Researcher: The target is a glutaredoxin domain-containing protein from Pentapetalae: MDLITSMVAERPVVIFSKSTCCLSHSMTTLIRSFGANPTIYELDEMTNGQPIESALLQMGCQPSVPAVFIGQKFIGGSKRVMSLHLRNELVPLLINARAIWI

The starting binder is a nanobody, numbered sequentially along its chain: QVQLQESGGGLVQAGGSLRLSCTVSGRTISDDSVGWFRQAAGKGREFVAAMRVRYGRTYHTDSVKGRFTISKDSAKNTMYLQMNSLKPEDTAVYYCAHRPSSSEYRFTQEGLNWGQGTQVTVSS

Structure prediction before any mutation:
Amino acid sequence: MDLITSMVAERPVVIFSKSTCCLSHSMTTLIRSFGANPTIYELDEMTNGQPIESALLQMGCQPSVPAVFIGQKFIGGSKRVMSLHLRNELVPLLINARAIWI
Amino acid sequence: QVQLQESGGGLVQAGGSLRLSCTVSGRTISDDSVGWFRQAAGKGREFVAAMRVRYGRTYHTDSVKGRFTISKDSAKNTMYLQMNSLKPEDTAVYYCAHRPSSSEYRFTQEGLNWGQGTQVTVSS
């Protein structure tokens, strides 16, 4: 499946989201708090949102959003991202993706 | 102009240790951030470790956690990377990177000064 791959290409941080999803907003706020500028795809506001959501589900994103990519690699949903944050492992991933510096 | 000079690279057997140094000239590093990146042959440059010098806060990429330690010597205006338990996968050119506290590029890598690199080769 190349759809997700093309959407994350050359973008240090990508968050797949829905405009009505509080967890997606919380993940965006957290990542921005480190100085990152994530690319946000609001699937419920996109004409091709259904194929994208289907691709995320096929990758194992349940629920389909938030889905966080750092350095073109799928990191996970809110639970995984928060786990990395609490272990102080999120910032090194952002640095390696060239999304931030300290 | 700020200049960075790396030293301490070389050839070492797996399981061995090396200490890399990065000396900054042209300014005192007391409020700056410094870090180490590496680039293996045919690969992109990847983050290794970094420090906000004033606060002592350090960051390490997962693959080097517990094996590499970044530290400083403020009197020598020098940062170090102590590399222990070296593996062949650590073979790369290691680059020192530095952001002066006066830089307007606080959260981006666009304002980084780079050294010329020092080769680390870990043989099995």

Where do they meet?

Modeller: All structures and binding effects here are computed, not measured. The site spans a helical surface and the target's tail, which ends in Trp101 and Ile102. Binder Ser33, Phe37, Phe47, Ala50, Arg99, Gln109 and Leu112 surround that tryptophan, while binder Phe47 and Tyr59 lie against the helix.

Researcher: Does the binder mutant S33K+R99K+L112Y gain or lose affinity?

Modeller: It is predicted to lose a great deal. Ser33 in CDR1 and Arg99 and Leu112 in CDR3 all contact target Trp101, and the mutant has no reliable pose. Larger side chains at 33 and 112 may crowd the indole.

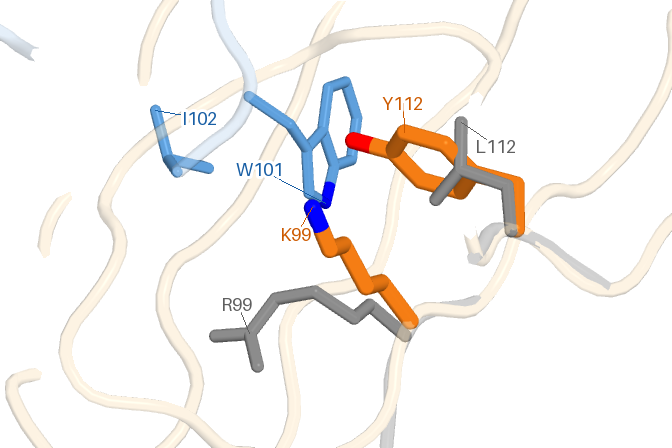
R99K and L112Y near target Trp101 and Ile102, with old side chains gray, new ones orange and target residues blue. Dashes in these pictures mark polar contacts in a single prediction; only those that persist from model to model count as bonds in the text.

Researcher: Characterise the outcome of S33F+V34L+R99W.

Modeller: Severely impaired binding is predicted, with no dependable pose. Phenylalanine cannot make Ser33's hydrogen bond to target Trp101, and tryptophan probably cannot reproduce Arg99's to the target Ile102 backbone. Binder Val34 is only marginally involved.

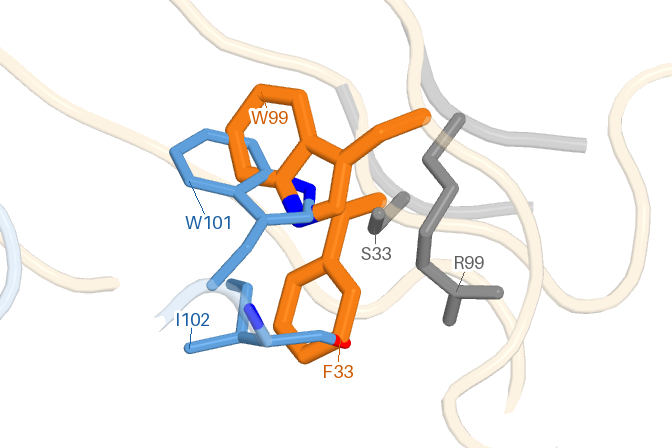
R99W and S33F near target Trp101 and Ile102.

Researcher: Would R52M+R99I+L112D disrupt binding?

Modeller: Yes, modelled binding is badly disrupted, and placement becomes uncertain. Both replaced arginines contact target Ile102, and aspartate would put a charge where Leu112 covers target Trp101, a likely desolvation penalty.

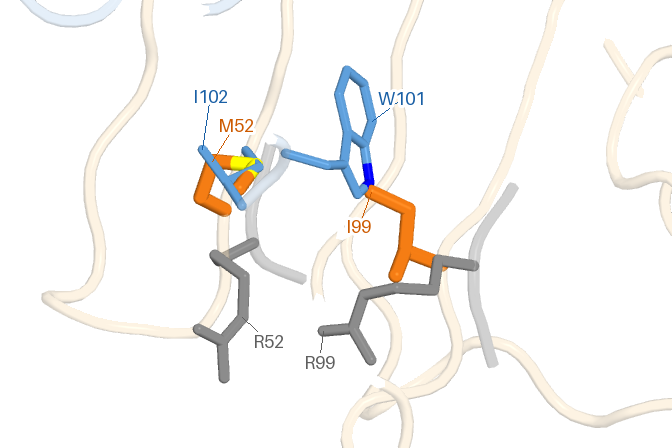
R99I and R52M near target Trp101 and Ile102.

Researcher: Does P100A+Y105H+F107M gain or lose affinity?

Modeller: It gains predicted affinity and becomes the parent sequence. Like phenylalanine, Met107 rests on target Gly35 and makes a backbone hydrogen bond with target Trp101. Binder positions 100 and 105 have no persistent contact before or after. Binder Tyr59 loses target Pro92, and binder Arg99 loses its hydrogen bond, so the contacts leave the gain unexplained.

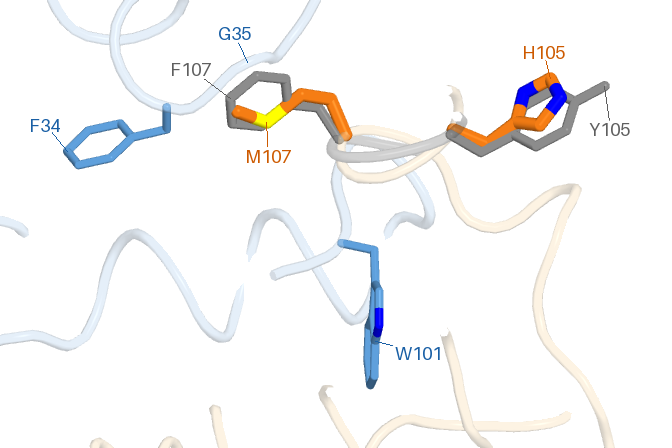
F107M and Y105H with target Phe34, Gly35 and Trp101.

Researcher: How does G35M+R99I+M107V+L112F fare?

Modeller: Predicted binding is greatly impaired, with no trustworthy pose. All four binder positions border target Trp101, the glycine only faintly. Added bulk at 35 and 112 may take space the indole needs.

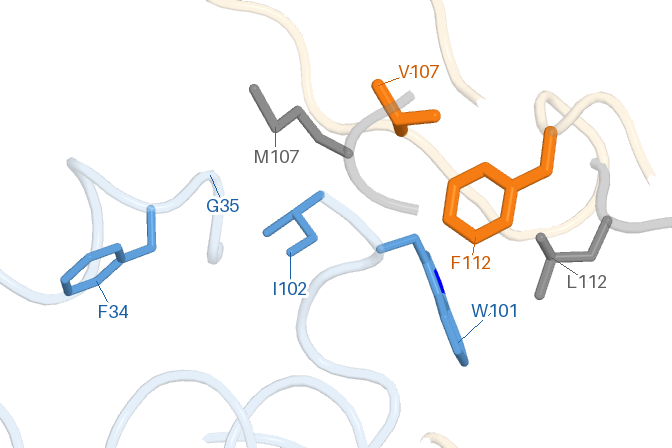
M107V and L112F with target Gly35, Trp101 and Ile102.

Researcher: Would E104Y+M107F+Q109E disrupt binding?

Modeller: Yes, severe disruption is predicted. Gln109 hydrogen-bonds to the backbone of target Ile95 and Ile100, whereas Glu109 merely grazes target Arg98, plausibly because a carboxylate cannot donate those bonds. Phe107 shifts onto target Arg98 and Ile100, and binder His105 takes over the backbone pairing with target Trp101. Binder position 104 stays uninvolved.

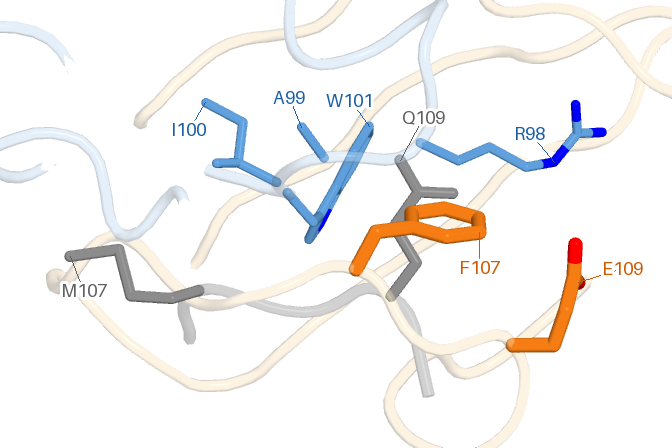
M107F and Q109E with target Arg98, Ile100 and Trp101.

Researcher: Does V34F+A50L+Y59S+L112I raise or lower affinity?

Modeller: Computed affinity falls sharply, and no clear pose emerges. In CDR2, Ala50 sits against target Trp101 and Ile102, where leucine may not fit. Serine also lacks the ring that Tyr59 lays on target Val91 and Ile102.

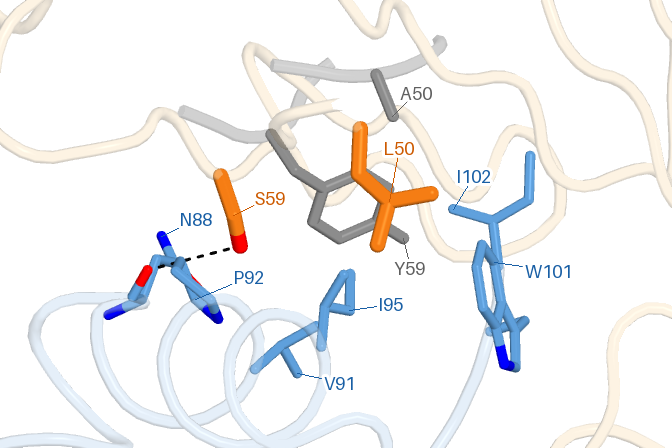
Y59S and A50L with target Val91, Pro92, Trp101 and Ile102.

Researcher: Characterise the outcome of M107W+Q109V+L112W.

Modeller: Much weaker binding is expected, with no reliable placement. Valine cannot form Gln109's side-chain hydrogen bonds, and two new tryptophans may overfill the space around target Trp101.

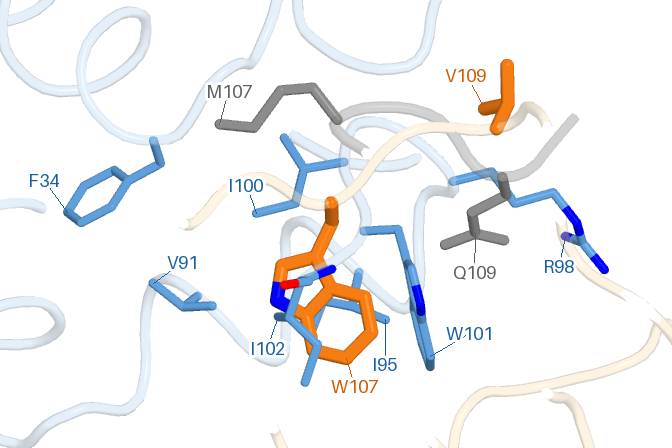
M107W and Q109V with target Ile95, Arg98, Ile100 and Trp101.

Researcher: Would S33Y+Y59L+R99Y disrupt binding?

Modeller: Yes, heavily in the prediction, leaving the pose unresolved. Tyrosines at 33 and 99 may obstruct the target's tail, while leucine replaces the flat ring against target Val91 and Ile102.

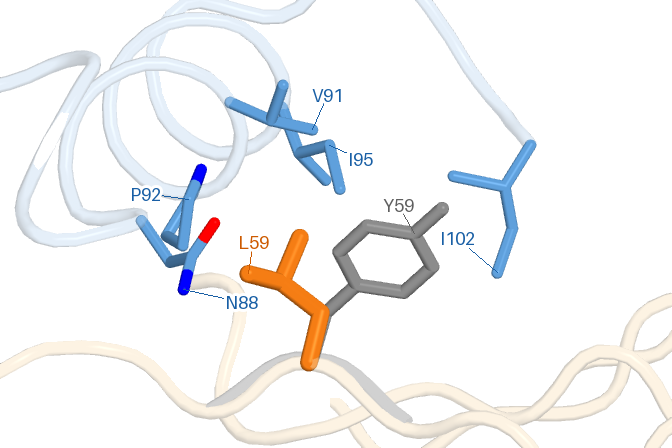
Y59L with target Val91, Pro92 and Ile102.

Researcher: Does R106V+M107W+Q109M gain or lose affinity?

Modeller: It loses much of its predicted affinity and has no convincing pose. Arg106 only brushes the target's tail. Losing Gln109's hydrogen-bonding amide, or adding bulk beside target Gly35, seems a likelier cause.

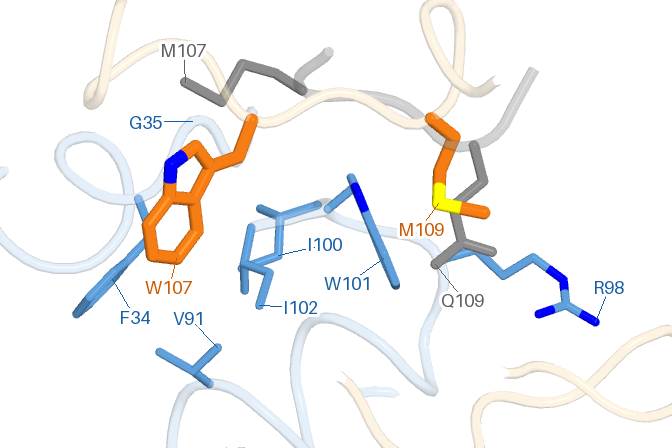
M107W and Q109M with target Gly35, Arg98, Ile100 and Trp101.

Researcher: What is the outcome of Y59G+T108V+Q109Y?

Modeller: Modelled binding is far poorer, and the pose is uncertain. Glycine removes Tyr59's packing surface, and tyrosine probably cannot reach the target backbone as Gln109 does. Thr108 has little contact to lose.

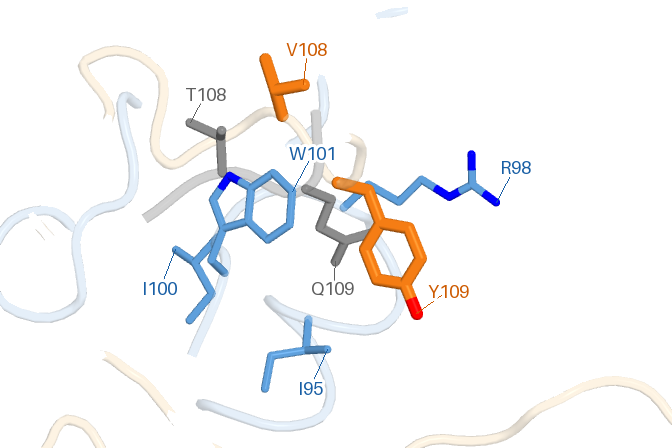
Q109Y and T108V with target Ile95, Arg98, Ile100 and Trp101.

Researcher: Would G56D+A100E+M107R+L112V disrupt binding?

Modeller: Yes, predicted binding weakens. Arg107 lies against target Asn37, giving up both the packing on target Gly35 and the backbone bond with target Trp101, which may explain the loss. Val112 still touches that tryptophan, and neither new acid makes lasting contact.

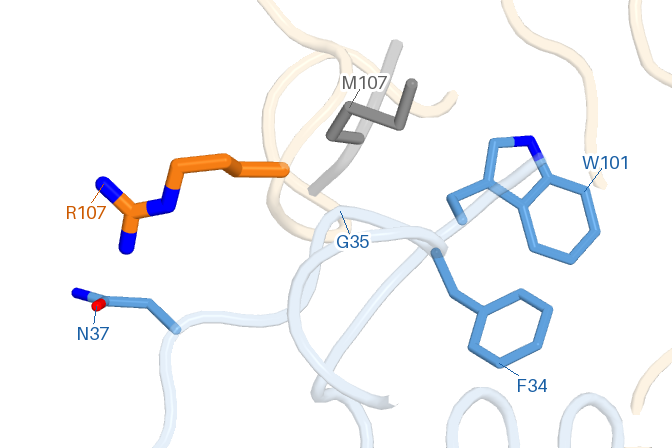
M107R with target Gly35, Asn37 and Trp101.

Researcher: Does R52D+Y55D+R57Q gain or lose affinity?

Modeller: It gains predicted affinity, and these CDR2 substitutions join the parent sequence. Asp52 still packs against target Ile102 but loses arginine's hydrogen bond to its backbone. Binder Ser33 now bonds there instead of to target Trp101, against which it packs. Gln57 grazes target Asn88, Asp55 makes no steady contact, and binder Phe37 reaches target Ile95. Shorter side chains may let the tail settle better, though no substitution is isolated.

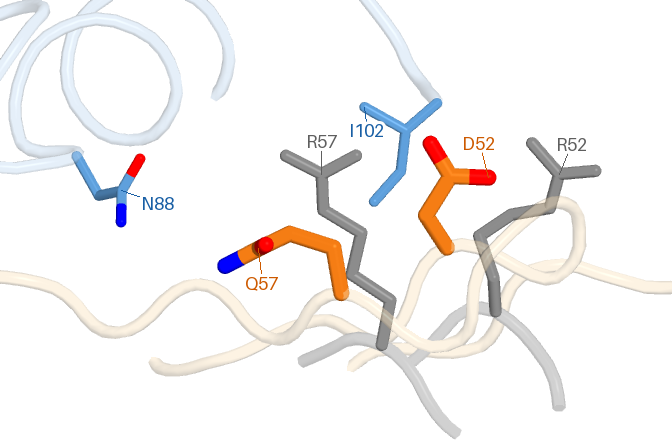
R52D and R57Q with target Asn88 and Ile102.

Researcher: Characterise the outcome of D52N+R99K+M107F+T108S.

Modeller: Improved binding is predicted, making this the parent sequence. Lys99 keeps the packing on target Trp101, Phe107 keeps the backbone bond, and Ser108 remains peripheral. Positions 52 and 107 ease away from target Ile102, while binder Gln109 regains packing on the tryptophan, which may help. R99K and M107F also appear in earlier losing mutants, suggesting that their companions or background matter there.

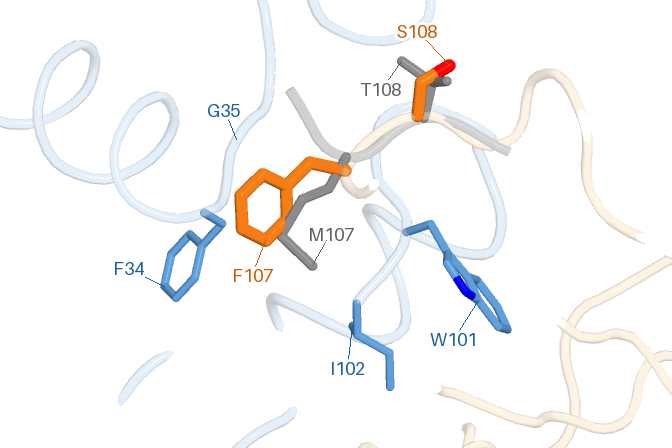
M107F and T108S with target Gly35, Trp101 and Ile102.

Researcher: Would S33I+M51Y+Y59L disrupt binding?

Modeller: Yes, major disruption is expected, with no dependable pose. Isoleucine lacks Ser33's hydroxyl for bonding to target Ile102, and leucine may cover target Val91 and Pro92 less well than Tyr59. Met51 hardly meets the target.

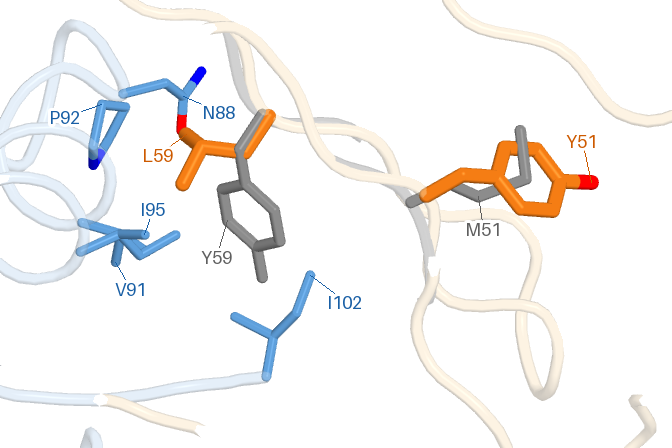
Y59L and M51Y with target Val91, Pro92 and Ile102.

Researcher: Does A97G+K99R+F107Y+L112R gain or lose affinity?

Modeller: Predicted affinity drops steeply, and placement is unreliable. All four positions adjoin target Trp101, Ala97 only lightly. Arginine at 99 is tolerated earlier, so a charge replacing hydrophobic Leu112 is a stronger suspect.

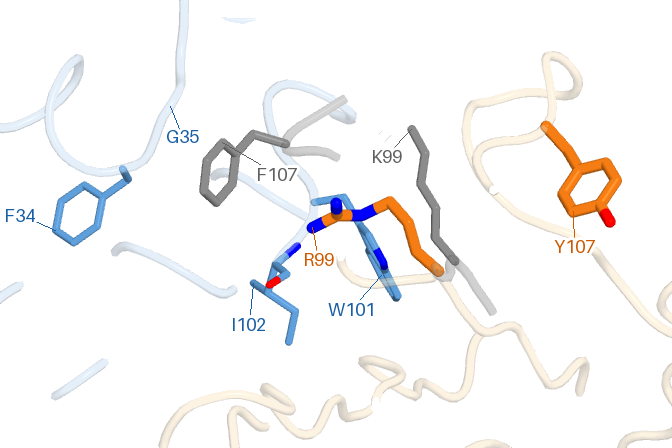
F107Y and K99R with target Gly35, Trp101 and Ile102.

Researcher: Which design is best overall?

Modeller: The one carrying R52N+Y55D+R57Q+R99K+P100A+Y105H+T108S, predicted to bind far better than the start: QVQLQESGGGLVQAGGSLRLSCTVSGRTISDDSVGWFRQAAGKGREFVAAMNVRDGQTYHTDSVKGRFTISKDSAKNTMYLQMNSLKPEDTAVYYCAHKASSSEHRFSQEGLNWGQGTQVTVSS

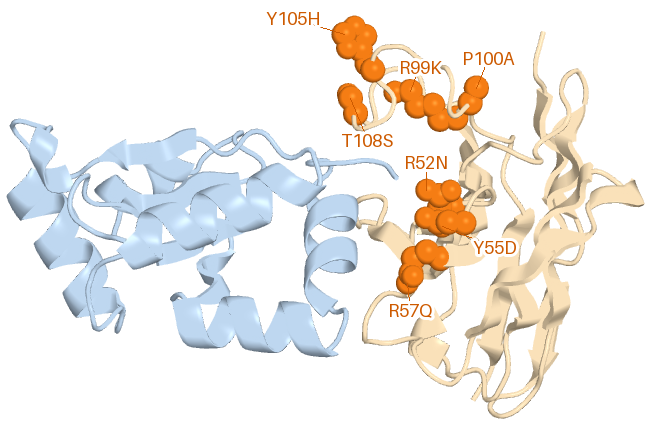
The final complex, with the target pale blue, the binder pale orange and side chains that differ from the start as orange spheres.

Researcher: What does this target want from a binder?

Modeller: The predictions favor a snug pocket for target Trp101 and hydrogen bonds to the nearby backbone. On the binder, that means small Ser33 and Ala50, hydrophobic Phe37 and Leu112, lysine or arginine at 99, an amide at Gln109, and phenylalanine or methionine at 107 with its backbone pairing intact. Aromatic Phe47 and Tyr59 cover the target helix, and binder Lys65 forms a salt bridge with target Glu89.

Predicted gains come with changes at the rim and conservative ones near the pocket. Since the substitutions come in groups, individual blame is inferred, but the predictions disfavor bulk at binder positions 33 and 50, aromatics or charge at 112, and replacing Tyr59 or Gln109.